Q: How does a small binder grip a surface where greasy side chains lie among charged ones? This site on an ImmA/IrrE family metallo-endopeptidase has hydrophobic residues on its strands, with tyrosines and acidic residues in the nearby loops.

The target sequence is: MNVKTLVETYKTANPFTLADNLGIEYHYVDFPDKLKGRIVVDDEEPIILLNESIKETPMKYFVMGHELKHALDHSDLLGYYSLCYGGKGKLEREANDFAEELMYYFQKEIA

The starting minibinder, 69 residues long, is: NSFKGFDPEVYEKVKEFIREELKKNGYVRVDDLMDFMFKNGVTSARDIIKYLKNFKAIVEEIEEEERLQ

Modelled complex:
């Protein structure tokens, strides 16, 4: 589902509200390294993990948008984790592009 | 009986893994920690999340133990 359709369907670009509407669980955790976000899969259901370190920063919105793309379209990734935020490869570019576009709508929403 | 809400045997294995990684590398990679947990029977995302939420507390226990020995 593309960003425009998602925003129109749920009437928000807030990635946390979108995750709630989509039934996608998320948690803040203490990552042992500087990783900002990751997905894990439980019984074929993606769960988004966010580093506690970004919770009080506006960066959480971009990171959540990035992980939301992985949860929606990349949840068939192996095991307990997704590709790193800002990383390499086609899937990371897709997640960054999704997050950038989502933040474009979100910034207009909160302005 | 769960220890701090964890399986005590598994908790000690995870804590020892963290101790060894900190000793060897000075840091712990999240992917290595998650892989270790999975291989040692922590296979539900909920249980993995619980350990990650407590990572700092576990490190503090390790540091206190190293200081007191």

A: It has to cover nonpolar surface without burying charges that lack partners. Every structure and change in binding discussed here is a computer prediction, with no laboratory measurement behind it.

Q: What happens when binder Val30, in helix 2, goes to Ala?

A: The design is far more likely to bind, by the model, and becomes the parent sequence, the one that further edits are made on. Like valine, alanine rests against target Phe31, Pro32 and Leu35 and makes a backbone hydrogen bond to Asp33. Binder Leu52 now reaches target Phe31 too, suggesting that the smaller side chain lets the binder settle closer to this loop.

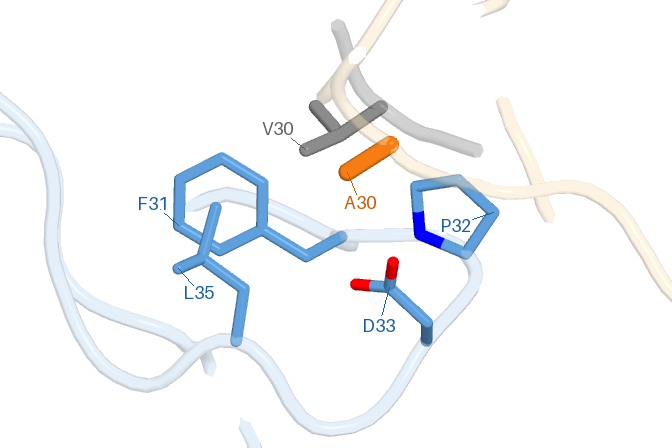
Binder Val30 to Ala, with the old side chain gray, the new one orange, and target Phe31, Pro32, Asp33 and Leu35 blue. Only one of the repeated predictions is pictured each time, with dashes for its possible hydrogen bonds; a bond that most other predictions lack is treated as absent in the text.

Q: And binder Lys53 to Leu, in helix 3?

A: That is predicted to be very damaging, so lysine stays. It lies against target His27 and Val29 and hydrogen-bonds to the histidine. Leucine, shorter and without a polar tip, keeps only Val29. Losing His27 may outweigh a new contact between binder Met34 and target Tyr80.

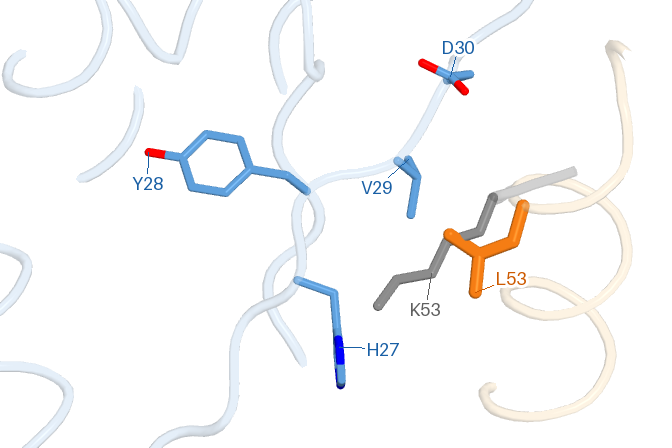
Binder Lys53 to Leu, with target His27, Tyr28, Val29 and Asp30.

Q: The next round pairs Arg29 to Glu, in a binder loop, with Ile48 to Leu, in helix 3. How does it fare?

A: The pair gives a better predicted binder, and both edits join the parent sequence. Binder position 29 only grazes target Pro32 and Asp33 with either residue. Ile48 has no stable contact in the parent sequence, whereas Leu48 meets target Tyr80, and binder Arg46 gains a salt bridge to target Asp42. Leucine's shape may suit the ring better, but neither edit can be credited alone.

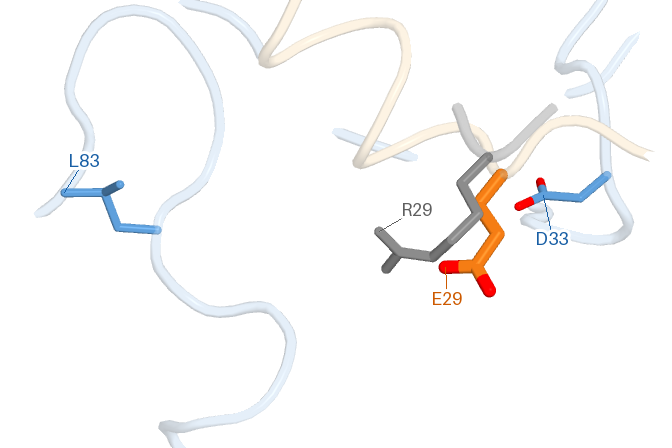
Binder Arg29 to Glu, with target Asp33 and Leu83.

Q: What about binder Lys53 to Trp?

A: It is computed to be unfavorable and is dropped. Tryptophan still covers target His27 and Val29 and adds a hydrogen bond to the Tyr28 backbone. However, binder Ile49 loses target His27 and Ile47, and binder Leu52 loses its backbone hydrogen bond with target Asp30. The large ring seems to fit at its neighbors' expense.

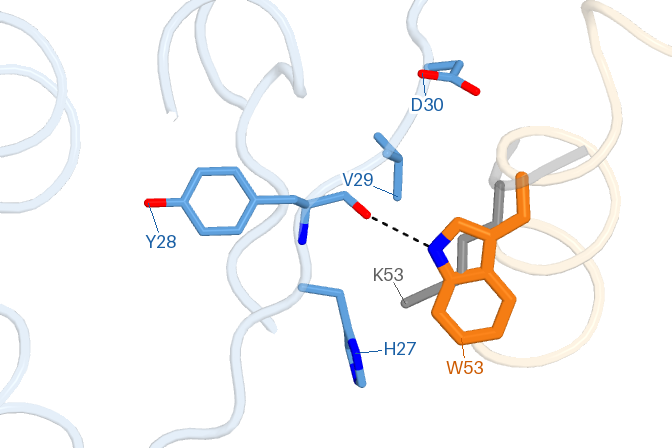
Binder Lys53 to Trp, with target His27, Tyr28, Val29 and Asp30.

Q: Suppose binder Phe38 to Ser, in helix 2, comes with Lys53 to Asn?

A: The result is a much poorer predicted binder, and neither edit is kept. Serine gives up the phenylalanine's packing against target Tyr80, while asparagine merely skims Tyr28, Val29 and Asp30 instead of lying on His27 and Val29. The binder also loses contacts from Leu33 to target Pro32, Met34 to target Phe31, and Arg46 to target Asp42. Both edits remove nonpolar surface, so either could be responsible.

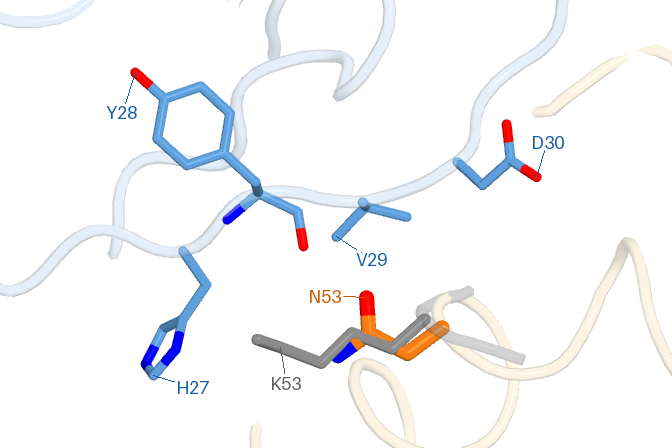
Binder Lys53 to Asn, with target His27, Tyr28, Val29 and Asp30.

Q: How does binder Ile49 to Met, in helix 3, turn out?

A: Binding is much less likely, by the model, and isoleucine remains. It spans His27, Ile47 and Leu49 on the target's strands, whereas methionine misses Ile47. A flexible, unbranched chain probably fills this patch less snugly.

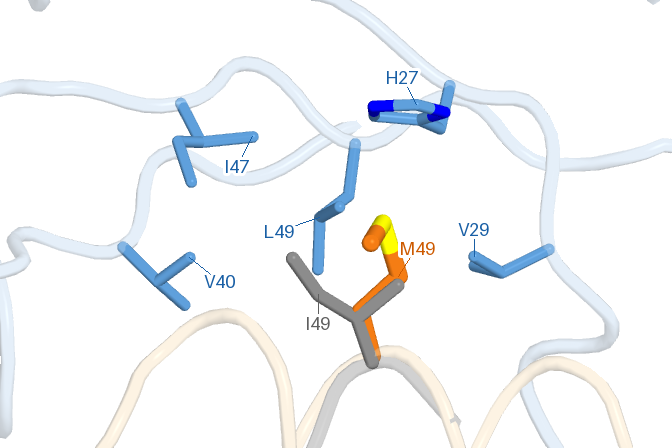
Binder Ile49 to Met, with target His27, Val29, Val40, Ile47 and Leu49.

Q: What does binder Leu48 to Lys do?

A: It is computed to be strongly unfavorable, so leucine stays. The packing on target Tyr80 disappears with nothing steady in its place. Binder Ala30 also loses target Phe31 and Leu35, and binder Leu33 loses target Pro32. A charge is costly to bury, which may unsettle the wider interface.

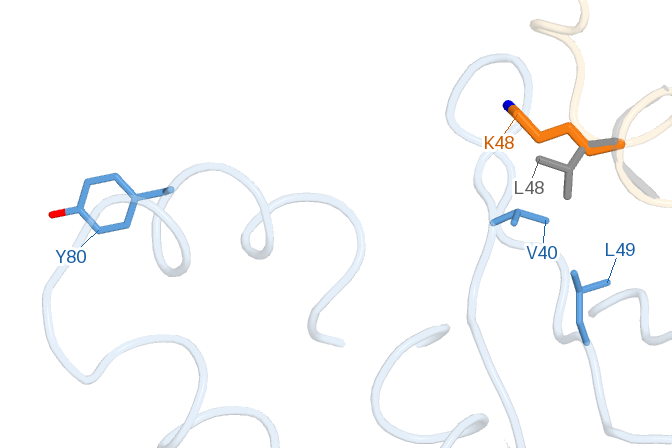
Binder Leu48 to Lys, with target Val40, Leu49 and Tyr80.

Q: And Thr43 to Glu, in the loop between the binder's helices 2 and 3?

A: The edit is predicted to be tolerated, with no real gain, and the parent sequence is unchanged. Threonine only brushes target Tyr80 and glutamate has no lasting contact, so this side chain appears to contribute little.

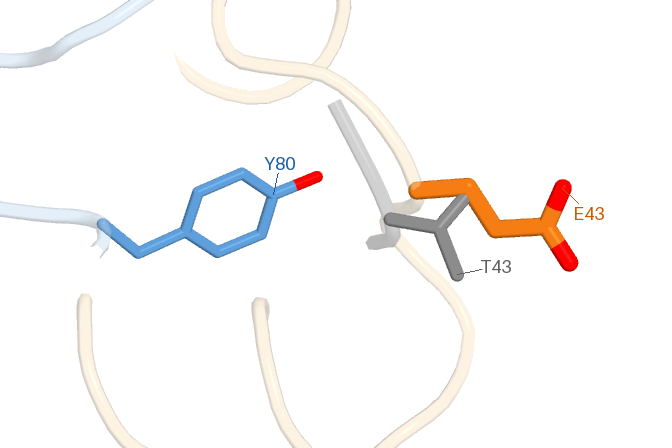
Binder Thr43 to Glu, with target Tyr80.

Q: What follows from binder Lys56 to Leu, in helix 3?

A: The variant is far less likely to bind, by the model, and is set aside. Lysine lies against target Asp30, where a positive charge plausibly suits the acid. The leucine variant cannot be placed reliably on the target, so there are no new contacts to check that idea against.

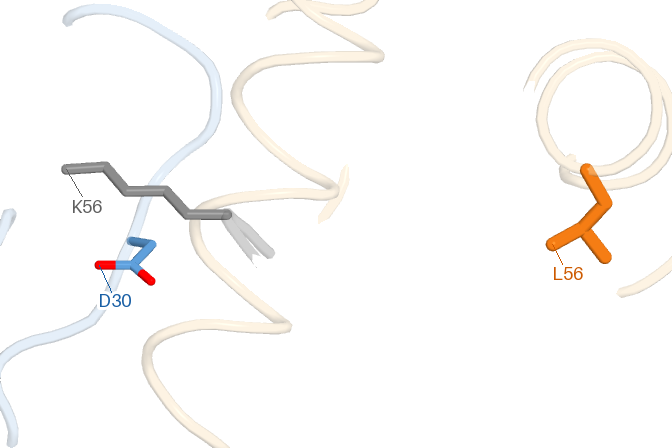
Binder Lys56 to Leu, laid onto the parent sequence's pose, with target Asp30.

Q: How about binder Asp31 to Asn, in helix 2, together with Lys53 to Ile?

A: Together they are predicted to be highly damaging, and both are discarded. In the parent sequence, Asp31 forms a salt bridge with target Arg38 and touches Tyr85, while binder Lys53 covers target His27 and Val29. Neutral asparagine cannot make a salt bridge, but the variant's position on the target is uncertain and the two effects cannot be separated.

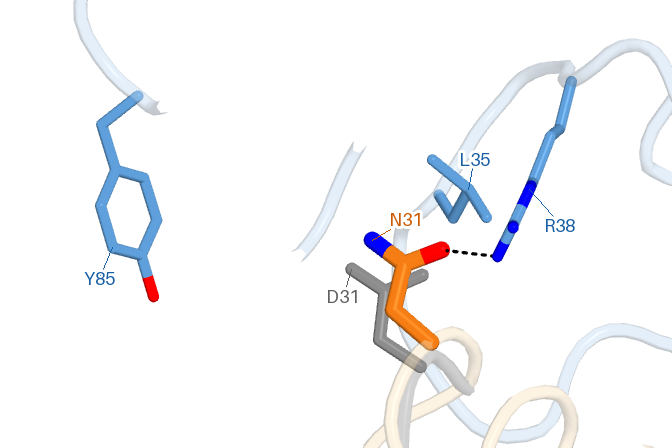
Binder Asp31 to Asn, with target Leu35, Arg38 and Tyr85.

Q: What is the prediction for binder Ile49 to Leu?

A: It makes a far poorer predicted binder and is not kept. Of isoleucine's target partners, leucine retains His27 but loses Ile47 and Leu49, and the salt bridge from binder Arg46 to target Asp42 also goes. Taken with methionine, this suggests that hydrophobicity is not enough: isoleucine's branch next to the backbone seems to provide the fit.

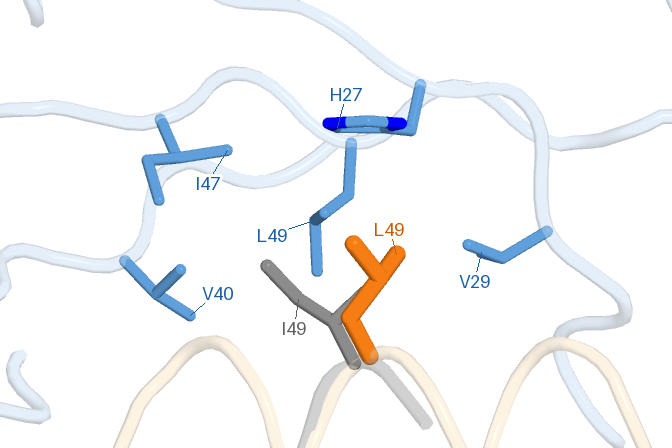
Binder Ile49 to Leu, with target His27, Val29, Val40, Ile47 and Leu49.

Q: And binder Ala30 to Trp?

A: This is computed to be unfavorable, so alanine stays. Tryptophan keeps target Phe31, Pro32 and Leu35 and reaches Arg38, but forfeits the backbone hydrogen bond to Asp33. Although binder Lys56 gains a backbone hydrogen bond to target Asp30, the binder loses contacts from Met34 to target Phe31, Ala45 to target Val40, and Arg46 to target Glu25. The bulk probably shifts how both helices sit.

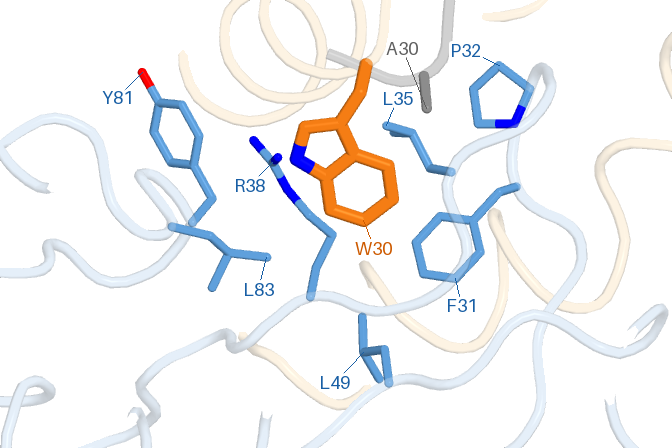
Binder Ala30 to Trp, with target Phe31, Pro32, Leu35, Arg38, Leu49, Tyr81 and Leu83.

Q: What comes of Val42 to Ile, in the binder's loop after helix 2?

A: Binding becomes less likely, by the model, and valine is retained. Valine makes glancing contact with target Tyr80, isoleucine makes none that persists, and binder Arg46 loses its salt bridge to target Asp42. The contacts do not show why one extra carbon has this effect.

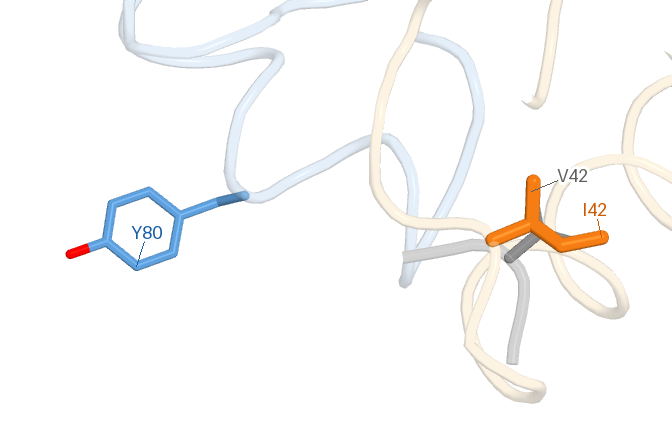
Binder Val42 to Ile, with target Tyr80.

Q: Another round combines binder Ala30 to Phe with Phe55 to Met, in helix 3. What happens?

A: The combination is a poorer predicted binder, leaving the parent sequence as it is. Phe30 keeps alanine's contacts and adds target Arg38, while binder Met55 only grazes target Asp30 and Pro32, where the old ring packs. Binder Ala45 gains a backbone hydrogen bond to target Asp42, but binder Met34 loses target Phe31, as it does with tryptophan at 30. Crowding at 30, the missing ring at 55, or both could explain it.

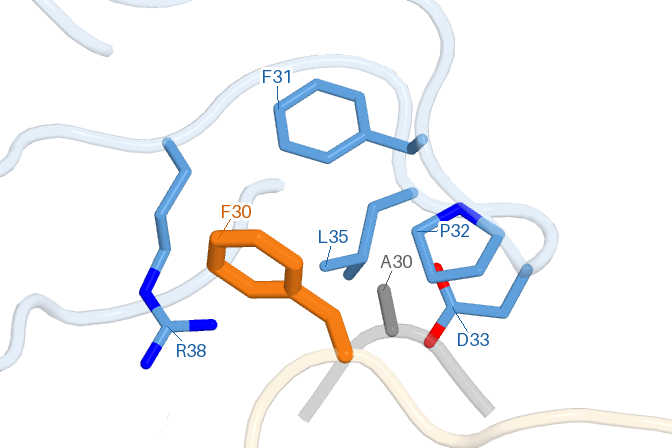
Binder Ala30 to Phe, with target Phe31, Pro32, Asp33, Leu35 and Arg38.

Q: How does binder Asp31 to Trp fare?

A: It is predicted to be damaging and is dropped. The salt bridge to target Arg38 and the contact with Tyr85 give way to packing on Arg38, Tyr81 and Ser82. Binder Ala30 and Met34 both lose target Phe31, and Ala30 also loses target Leu35. The ring apparently cannot make up for the lost charge pair and the disturbed packing nearby.

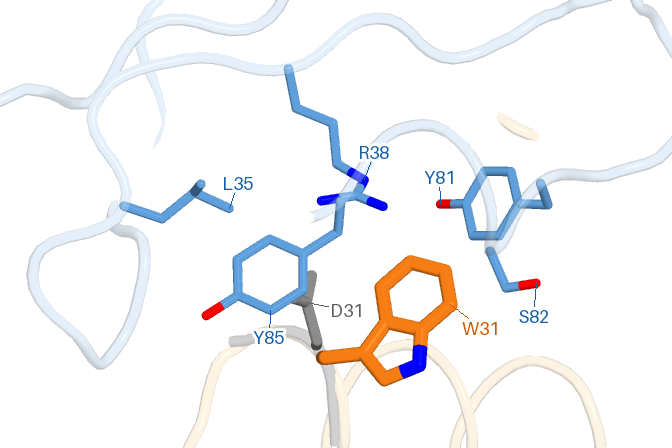
Binder Asp31 to Trp, with target Leu35, Arg38, Tyr81, Ser82 and Tyr85.

Q: What about Ser44 to Asn, in a binder loop, with Arg46 to Asn, in helix 3?

A: The pair is computed to be very unfavorable, and neither is carried forward. Ser44's backbone hydrogen bond to target Tyr80 goes, as do Arg46's salt bridges to target Glu25 and Asp42, leaving both asparagines just brushing Asp42. The binder also loses packing from Phe38 to target Tyr80, Ala45 to target Val40, and Ile49 to target Ile47. The missing positive charge is a plausible cause, though the loop edit may share in it.

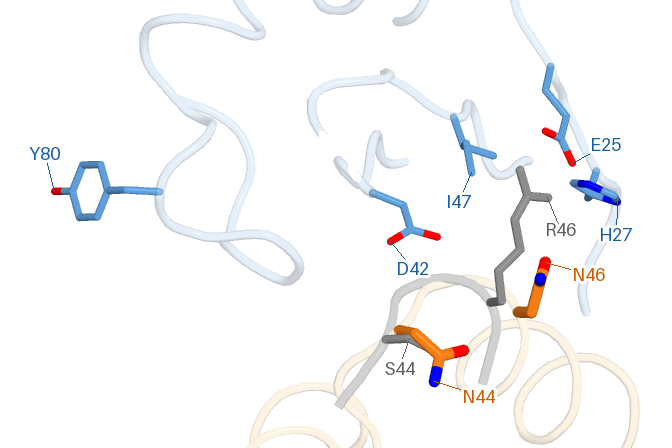
Binder Ser44 to Asn and Arg46 to Asn, with target Glu25, His27, Asp42, Ile47 and Tyr80.

Q: And binder Phe55 to Tyr?

A: This one is computed to be favorable and enters the parent sequence. Phenylalanine lies against target Asp30 and Pro32, and tyrosine against Pro32 alone. Aromatic rings pack well on proline, and a hydroxyl may suit the polar surroundings, but the contacts themselves do not explain the gain.

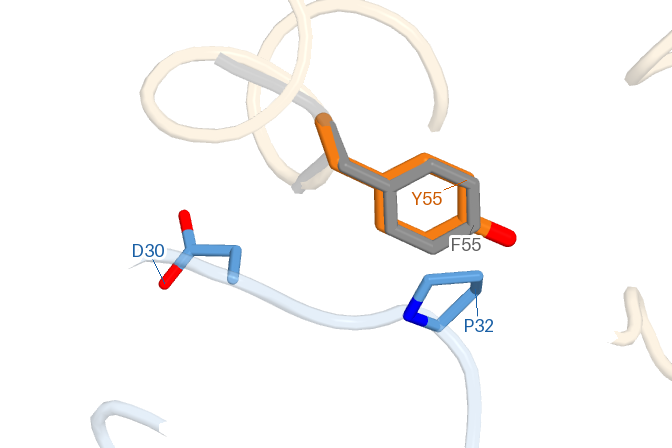
Binder Phe55 to Tyr, with target Asp30 and Pro32.

Q: Which design comes out best overall?

A: The one carrying Arg29 to Glu, Val30 to Ala, Ile48 to Leu and Phe55 to Tyr. It is a far better predicted binder than the starting design, and its interface is modelled with confidence.

Its sequence is: NSFKGFDPEVYEKVKEFIREELKKNGYVEADDLMDFMFKNGVTSARDLIKYLKNYKAIVEEIEEEERLQ

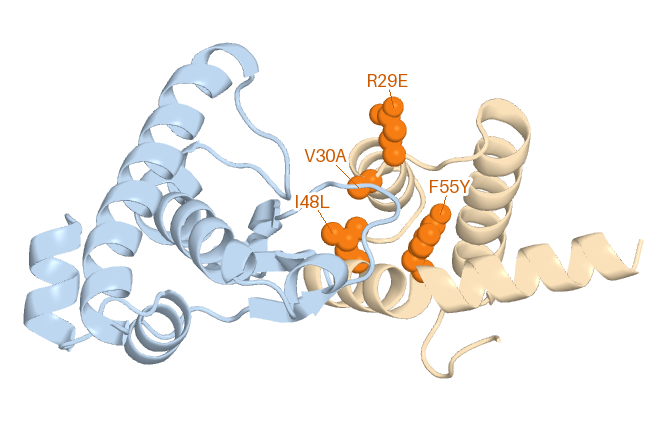
The whole final complex, with the target pale blue, the binder pale orange, and side chains that differ from the start as orange spheres.

Q: So what does this target want from a binder?

A: The predictions favor closely fitted nonpolar side chains bordered by complementary charges. Against the target's loop from Phe31 to Leu35, they prefer a small alanine at binder position 30 and an aromatic ring at 55, with tyrosine ahead of phenylalanine. Over the target's strands, they favor isoleucine at binder position 49 and lysine at 53, whose slender chain covers target His27 and Val29 and can hydrogen-bond to the histidine. Target Tyr80 is held by binder Leu48 and Phe38, and by backbone hydrogen bonds from Val42 and Ser44.

For charges, the favored arrangement puts binder Asp31 at target Arg38, binder Arg46 at target Glu25 and Asp42, and binder Lys56 beside target Asp30. The case for binder Phe38, Ser44 and Arg46 is less direct, since it comes from paired edits.

On the binder, the predictions argue against bulk at 30, tryptophan at 31 or 53, lysine at 48, and leucine at 53 or 56. Even similar hydrophobic residues are computed to be unfavorable at 42 and 49, whereas 43 tolerates glutamate. Above all, they favor side chains that fit without costing their neighbors contact with the target.